Researcher: The target is a DUF4309 domain-containing protein from Shimazuella, possibly just one domain of it.

Target sequence: MEKICNGFHISSRFASTSLTTINTSHAAPNTKVVVSKHHQSHQQTIINIEKFASQGKTVNSENFGVHSKTEDIIKKWGKPDEGSDENWLYYSKRGMDIVAEKGKVVKIYSTDKSYYDITYKEVKRTLGKPIKEVKGQDGYYITYKAGKNTLEFGFYYNNEGTKPSTLAGLNVF

Starting minibinder: MKQLDAAIREFRRRLAEVRRGGPTPEALRELRVLLFRFGHYIKEHAKATGPESVAPYWPIYHEFAAELAALAAQ

Modelled complex:
């Protein structure tokens, strides 16, 4: 597993979305540094994740969420990826894997570029003590209650395999 | 187990592509995402059908993890 933290695009000066025009002077030379729609801080992303989870959604599920009809998802997003069936709808290009029962969503697994480089420490600092923490073979998992739903974050391990490092994905259910 | 077998095929295909083209940070991140998703599917199937039904898949997961780590170390 590789850590990407380089010029980690977050410096503490990069603002939240509502005040973006002020915080960054531009990069000198070139305008390719245009506009970064990625100025959102990790803290704000984590808060948004919890807000969407309380609605049964993820940052990338649009208007779909837990209890949505799978037929509506297929109608809007199209045929799910190879390997899918009526109970498991795989949309890898969207970073979405959906578990369903009787035509209704029961769990959403989500990956998204906005999760990149968010750390275990940042999630706990933002959301407080989780209700559950579990070491798995593939990563470290912590769980929060989000309204009447459950939000489970999955983290990659560090290089030694002993501690959680960055956010890999999450489940809402 | 169609989803597990599909995840194995997808990881192998992408790994081969990355080896031919040379690993970049973005390609390695994509492989990590695929690997973690495979682990997620193993666990979901274990909940549905019991841990014994997926036991053969964990060695494959660890082989993929070792291959990814080796590729990242180049």
């Amino acid at each position: 597993m590789e850590k990407i933290c380089n010029g980690f695009h977050i410096s503490s000066r990069f603002a939240s979305t509502s005040l973006t025009t002020i915080n960054t002077s531009h990069a000198a030379p070139n305008t390719k540094v245009v506009v970064s729609k990625h100025h959102q801080s990790h803290q704000q992303t984590i808060i948004n994740i919890e807000k969407f989870a309380s609605q049964g959604k993820t940052v990338n599920s649009e208007n779909f969420g837990v209890h949505s009809k799978t037929e509506d998802i297929i109608k809007k997003w199209g045929k799910p990826d190879e390997g899918s069936d009526e109970n498991w709808l795989y949309y890898s290009k969207r970073g979405m894997d959906i578990v369903a029962e009787k035509g209704k969503v029961v769990k959403i697994y989500s990956t998204d570029k906005s999760y990149y480089d968010i750390t275990y420490k940042e999630v706990k600092r933002t959301l407080g003590k989780p209700i559950k923490e579990v070491k798995g073979q593939d990563g470290y998992y912590i769980t929060y209650k989000a309204g009447k739903n459950t939000l489970e974050f999955g983290f990659y391990y560090n290089n030694e395999g002993t501690k959680p490092s960055t956010l890999a994905g999450l489940n809402v259910f | 187990m169609k989803q597990l077998d599909a995840a194995i095929r997808e990881f192998r295909r992408r790994l081969a592509e990355v080896r031919r083209g040379g690993p970049t940070p973005e390609a390695l991140r994509e492989l990590r995402v695929l690997l973690f998703r495979f682990g997620h599917y193993i666990k979901e199937h274990a909940k549905a059908t019991g841990p014994e039904s997926v036991a053969p898949y964990w060695p494959i997961y660890h082989e993929f993890a070792a291959e990814l780590a080796a590729l990242a170390a180049q």

Modeller: All structures and binding outcomes here are inferred by computation, not observed.

Researcher: The first design is p.Arg32Lys/p.His62Phe. In the binder's second helix, Arg32 rests against target Tyr156; in its third, His62 hydrogen-bonds to target Gln137. How does it fare?

Modeller: It scores above the starting design and becomes the incumbent. Lys32 still meets Tyr156, and Phe62 trades the hydrogen bond for packing against Gln137. The more hydrophobic ring may help, but the two substitutions cannot be judged separately.

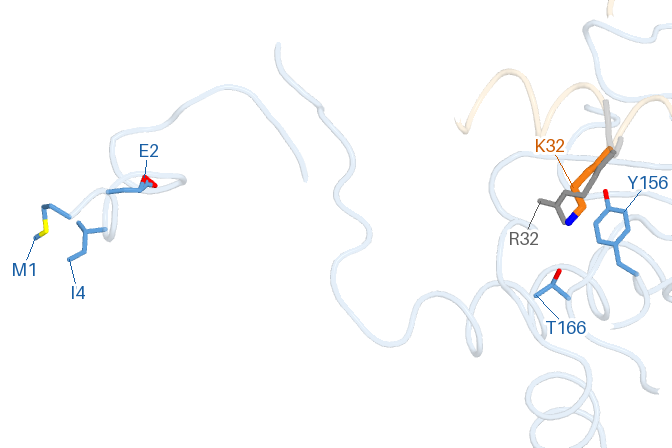
Binder p.Arg32Lys near target Tyr156 and Thr166, with the old side chain gray, the new one orange and target residues blue. These views use one predicted model apiece and draw its polar contacts as dashes; the text follows the consensus of the predictions, so the two can differ.

Researcher: What about p.Arg29Val/p.Lys43Met, both in the second helix? Arg29 lies on target Tyr116 and pairs with Asp117. Lys43 forms a salt bridge to target Asp138 and a hydrogen bond to Tyr141.

Modeller: This scores below the incumbent. Val29 still touches Tyr116, and Met43 touches Asp138 and Tyr141, but the pose shifts. Neither can form a salt bridge, and losing both charge pairs together is a plausible cost.

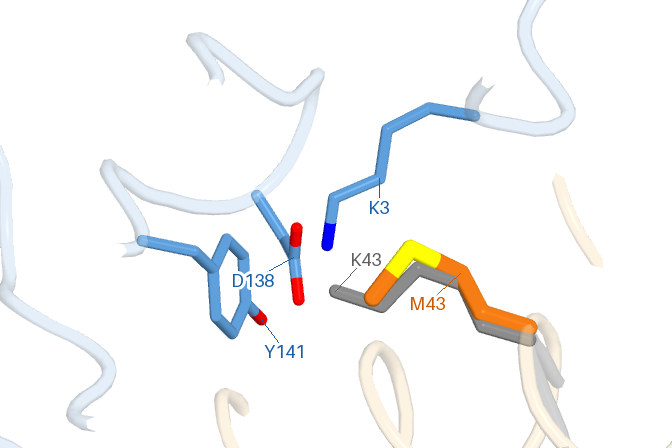
Binder p.Lys43Met near target Asp138 and Tyr141, with the old binder overlaid on the new pose.

Researcher: Take p.Arg29Lys/p.Glu44Arg. Position 29 changes again, along with second-helix Glu44, which contacts target Val99 and forms a salt bridge with Lys107.

Modeller: It scores far below the incumbent. Lys29 preserves the contacts with target Tyr116 and Asp117, while Arg44 turns to Trp88 and Tyr90 in a shifted pose. Suspicion falls on the charge reversal, which removes the partner of Lys107.

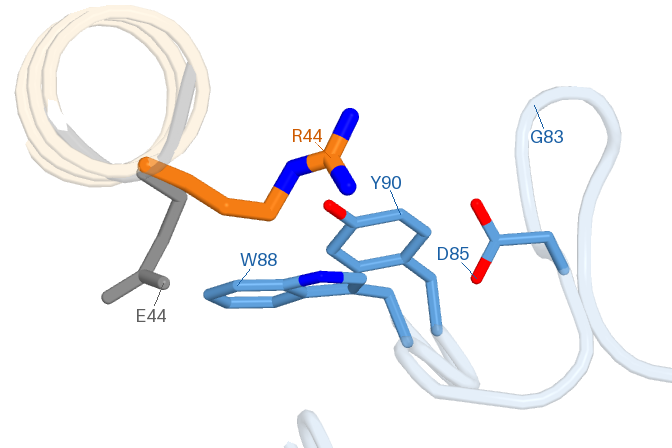
Binder p.Glu44Arg near target Trp88 and Tyr90, with the old binder overlaid on the new pose.

Researcher: And p.Ala6Asp/p.Arg37Leu? Ala6, in the first helix, grazes target Glu82 and Gly83. Arg37, in the second, lies against target Ser92 and Tyr109 and pairs with Asp97.

Modeller: The design scores far below the incumbent, and no reliable binding arrangement emerges. Leucine would leave target Asp97 without its countercharge, and Asp6 could repel Glu82. Either might be responsible.

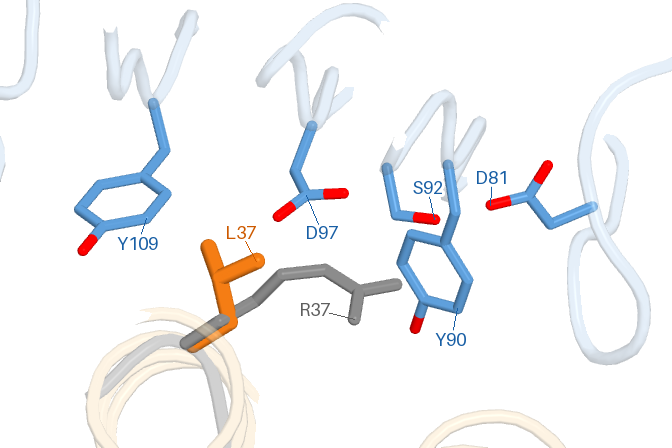
Binder p.Arg37Leu near target Ser92, Asp97 and Tyr109, with the variant overlaid on the earlier pose.

Researcher: With p.Ala6Thr/p.Glu44Lys, we change the residue beside target Glu82 and the partner of target Lys107. What happens?

Modeller: Far below the incumbent is where it scores. Thr6 makes no consistent contact, and Lys44 touches only target Trp88. The binder moves, and its Phe36 loses target Gly139 and Phe155. Again, a positive charge seems ill suited to a site facing Lys107.

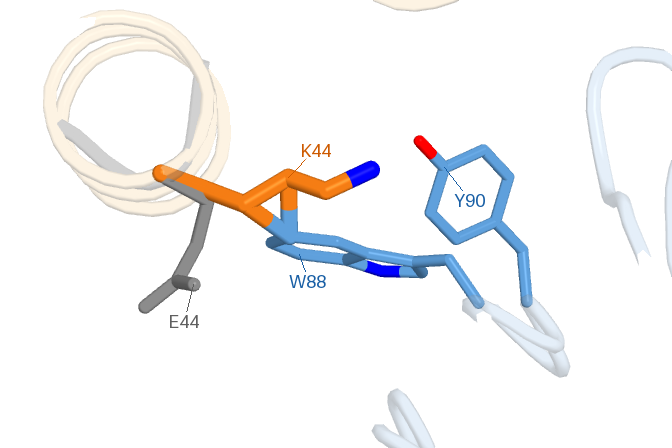
Binder p.Glu44Lys near target Trp88 and Tyr90, with the old binder overlaid on the new pose.

Researcher: How about p.Lys2Met/p.Glu44Ala? First-helix Lys2 brushes target Gly83, and Glu44 has its salt bridge to Lys107.

Modeller: This also scores far below the incumbent, with a shifted pose. Met2 brushes Gly83 as before, and Ala44 contacts just target Trp88. No positive charge is added, so losing the acid at 44 may be harmful in itself.

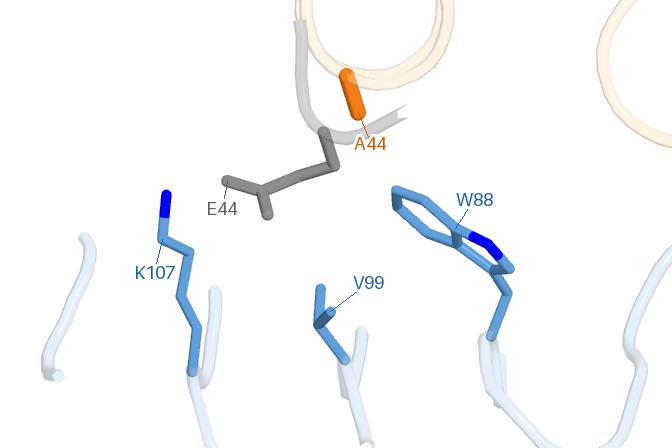
Binder p.Glu44Ala near target Trp88, Val99 and Lys107.

Researcher: Consider p.Lys32Ala/p.Tyr41Ile, both in the second helix. Lys32 leans on target Tyr156, while Tyr41 lies against target Tyr90 and hydrogen-bonds to Asp97.

Modeller: The pair scores above the incumbent and replaces it, joining Phe62. Ala32 contacts target Phe14 as well as Tyr156, and Ile41 keeps Tyr90 but gives up the hydrogen bond. Binder Leu35 now reaches target Ile10. Smaller nonpolar side chains may let the target's N-terminal segment settle closer, though neither substitution is isolated.

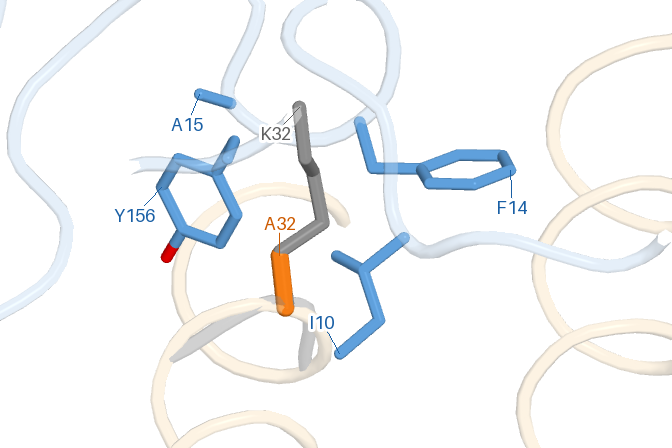
Binder p.Lys32Ala near target Ile10, Phe14 and Tyr156, with the old binder overlaid on the new pose.

Researcher: On that background comes p.Glu44Arg/p.Leu68Ala. Glu44 now touches target Trp88 while pairing with Lys107, and third-helix Leu68 contacts target Phe14.

Modeller: It scores below the incumbent. Arg44 finds a hydrogen bond to target Tyr90 and a salt bridge to Asp97, and Ala68 still touches Phe14. The new bonds apparently do not make up for losing Lys107, although the smaller residue at 68 could contribute.

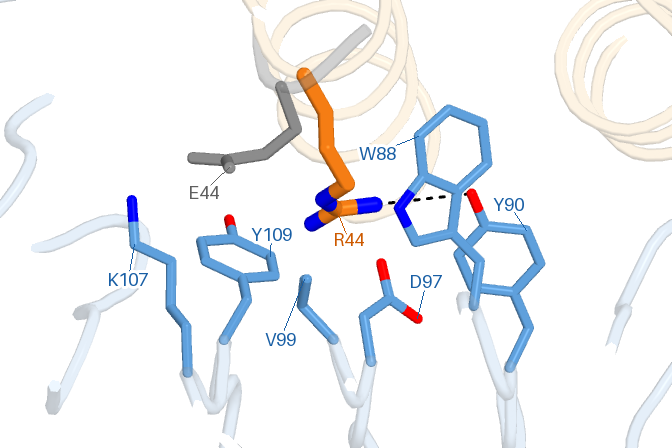
Binder p.Glu44Arg near target Trp88, Tyr90, Asp97 and Lys107.

Researcher: What of p.His40Val/p.Phe62Thr? His40, in the second helix, sits against target Tyr109, and Phe62 now contacts target Cys5, Phe8 and Gln137.

Modeller: That combination scores far below the incumbent. Val40 retains Tyr109, but Thr62 has no stable partner and the pose shifts. Threonine may be too short to reach the target as histidine and phenylalanine do, and losing the ring at 40 may also matter.

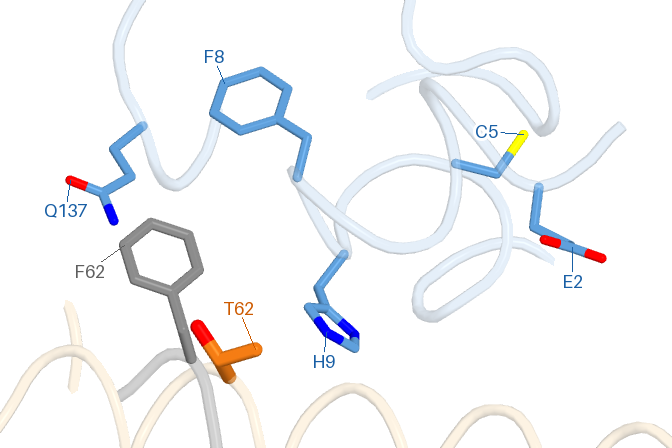
Binder p.Phe62Thr near target Cys5, Phe8 and Gln137.

Researcher: Next is p.Ala32Asn/p.Phe36Ile. Ala32 touches target Phe14 and Tyr156. A turn along the helix, Phe36 nestles among target Ile10, Gly139, Tyr141, Gly154, Phe155, Tyr156 and Ala168.

Modeller: It scores far below the incumbent. Asn32 hydrogen-bonds to Tyr156 but loses Phe14, and Ile36 reaches only Tyr156 and Ala168. Glycines leave room for a broad, flat ring, which a shorter branched side chain probably cannot fill.

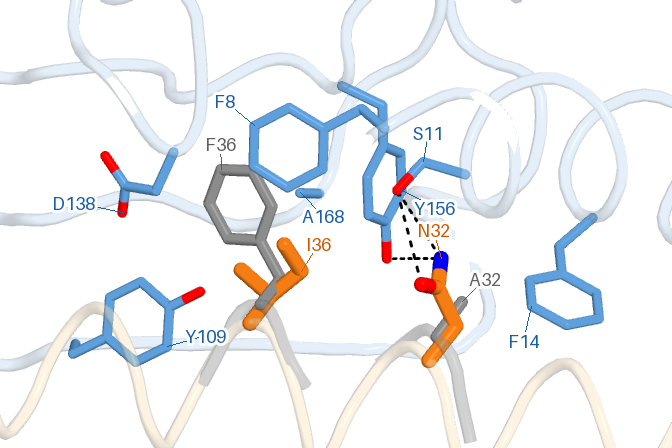
Binder p.Phe36Ile and p.Ala32Asn near target Phe14, Tyr156 and Ala168.

Researcher: And p.Phe36Asn/p.Tyr61Leu? Besides Phe36 in that pocket, this changes third-helix Tyr61, which contacts target Ile10 and Asp138.

Modeller: The result scores far below the incumbent and adopts a different pose. Asn36 hydrogen-bonds to target Asp97 and touches Tyr109, while Leu61 keeps only Asp138. A small polar residue at 36 likely cannot anchor the helix in the pocket.

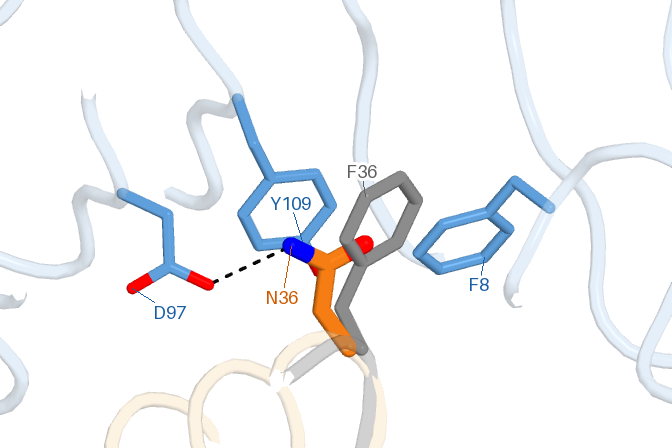
Binder p.Phe36Asn near target Asp97 and Tyr109, with the old binder overlaid on the new pose.

Researcher: How does p.Lys2Leu/p.Leu68Pro do? Lys2 now lies against target Gly83 and Asp85, and Leu68 against target Phe14.

Modeller: It scores far below the incumbent. Leu2 only skims Gly83, Pro68 has no lasting contact, and the binder shifts. Proline lacks the backbone hydrogen a helix needs, so distortion of the third helix is a reasonable explanation.

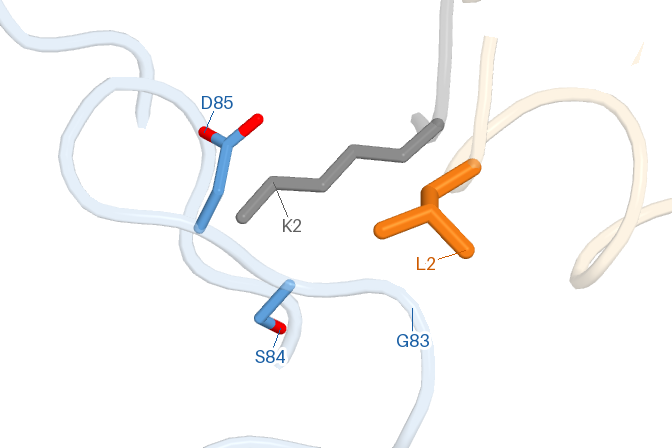
Binder p.Lys2Leu near target Gly83, Ser84 and Asp85.

Researcher: Now p.Pro51Asn/p.Ala72Glu, at opposite ends of the third helix. Pro51 has no regular target partner, and Ala72 touches target Phe14.

Modeller: This scores about level with the incumbent, which stays. Asn51 remains out of contact and Glu72 grazes target Arg13. Packing on target Ile10 disappears while hydrogen bonds involving the backbone form with Tyr156 and Asp138, perhaps balancing out.

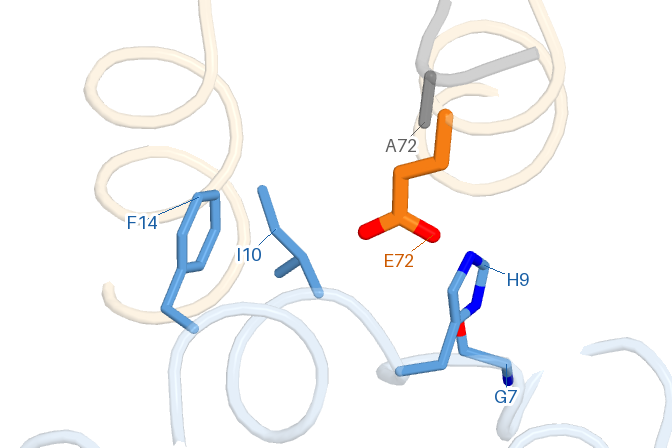
Binder p.Ala72Glu near target Ile10 and Phe14.

Researcher: What about p.Gln3Asn/p.Pro25Arg? First-helix Gln3 hydrogen-bonds to target Asp85 and the Gly83 backbone, and rests on Trp88 and Tyr90. Pro25, early in the second helix, makes no consistent contact.

Modeller: The two designs score much the same, so the incumbent stands. Asn3 loses Asp85 but keeps the other contacts, and Arg25 reaches target Leu19. The shorter amide seems to do most of the same job.

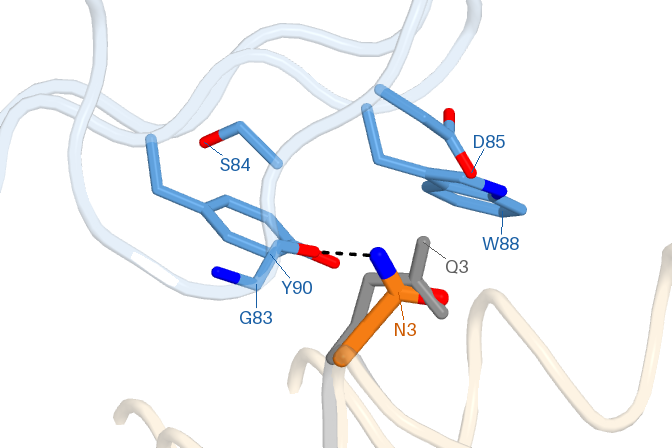
Binder p.Gln3Asn near target Gly83, Asp85, Trp88 and Tyr90.

Researcher: Then p.Lys43Arg/p.Glu44Asp. Lys43 bonds to target Asp138 and Tyr141, and Glu44 contacts target Trp88 and Lys107.

Modeller: It scores on a par with the incumbent and is not kept. Asp44 holds Trp88 and the Lys107 salt bridge, suggesting that charge matters more than length here. Arg43 merely lies against Tyr141, so the Asp138 bridge looks dispensable, though a new hydrogen bond from binder His40 to target Asn171 may compensate.

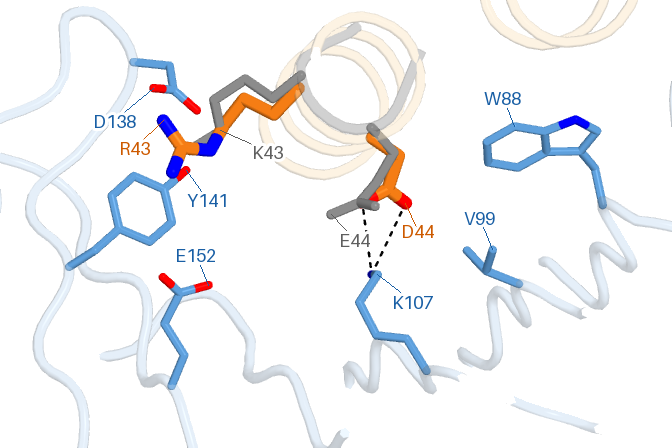
Binder p.Glu44Asp and p.Lys43Arg near target Trp88, Lys107, Asp138 and Tyr141.

Researcher: Take p.Glu10Val/p.Phe36Asp. First-helix Glu10 hydrogen-bonds to target Ser92, and Phe36 fills the pocket by target Tyr141 and Tyr156.

Modeller: That scores far below the incumbent. Val10 makes no dependable contact, and Asp36 hydrogen-bonds to target Tyr109 in a shifted pose. Burying a charge in a largely nonpolar pocket is costly, which probably explains why that site is vacated.

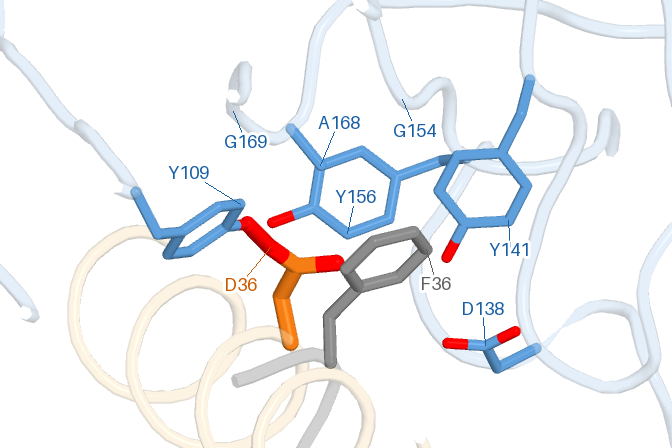
Binder p.Phe36Asp near target Tyr109, Tyr141, Tyr156 and Ala168.

Researcher: And p.Phe62His/p.Ala65Lys, in the third helix? Phe62 contacts target Cys5, Phe8 and Gln137, and Ala65 touches Phe8.

Modeller: It scores roughly even with the incumbent, which remains. The pose shifts, His62 regains its hydrogen bond to Gln137, and Lys65 brushes target Asn6. Either ring seems workable at 62, which cautions against crediting phenylalanine alone for the first design's gain.

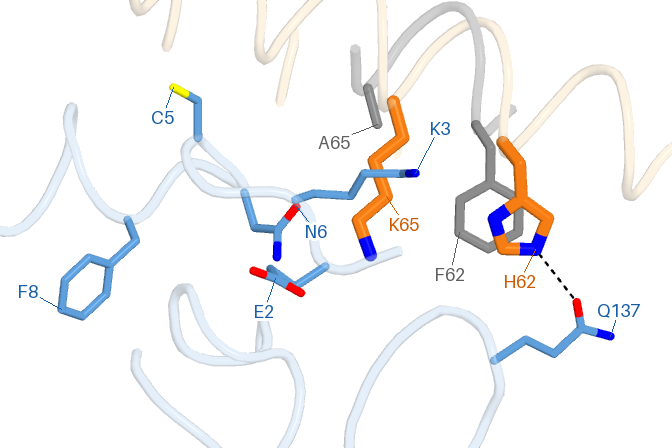
Binder p.Phe62His and p.Ala65Lys near target Asn6, Phe8 and Gln137.

Researcher: What happens with p.Glu10Ile/p.Arg37Pro? Glu10 bonds to target Ser92, while Arg37 lies on target Tyr109 and pairs with Asp97.

Modeller: The design scores far below the incumbent. Ile10 skims target Glu82 and Tyr90, Pro37 touches Asp97 without a salt bridge, and the pose shifts. Proline removes the charge and may also bend the helix right beside binder Phe36.

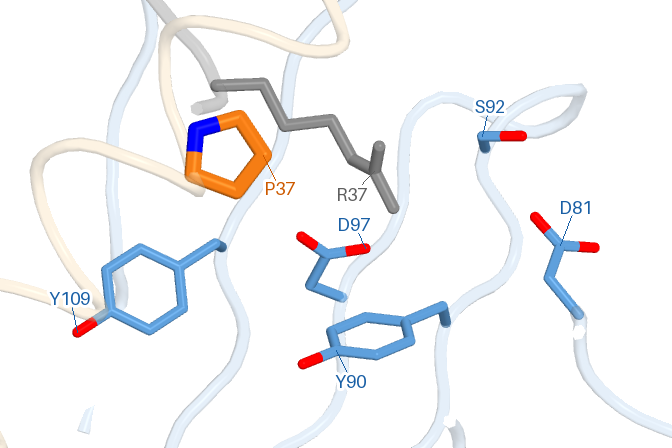
Binder p.Arg37Pro near target Asp97 and Tyr109.

Researcher: Which design is best overall?

Modeller: The one carrying p.Arg32Ala/p.Tyr41Ile/p.His62Phe relative to the start. It scores far above the starting design, with a confidently predicted interface.

Final sequence: MKQLDAAIREFRRRLAEVRRGGPTPEALRELAVLLFRFGHIIKEHAKATGPESVAPYWPIYFEFAAELAALAAQ

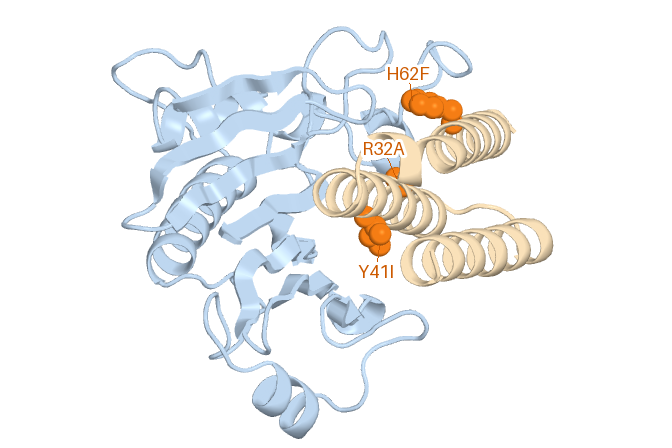
The final complex, with the target pale blue, the binder pale orange and side chains that differ from the start as orange spheres.

Researcher: So what does this target want from a binder?

Modeller: The predictions favor an interface carried by the binder's second helix: phenylalanine at 36 in the pocket around target Tyr141, Gly154 and Tyr156, arginine at 37 against target Asp97, and glutamate or aspartate at 44 facing target Lys107. Around these, they favor alanine at 32 together with isoleucine at 41, a ring at 62 near target Gln137, and an amide at 3 beside target Trp88 and Tyr90. Binder positions 25, 51, 65 and 72 appear more tolerant.

They disfavor aliphatic or small polar replacements at 36, losing the acid at 44 or the arginine at 37, removing the positive charges at 29 and 43 together, and proline within the helices. Since substitutions always come in pairs, the firmest lessons are the repeated ones, at 36 and 44.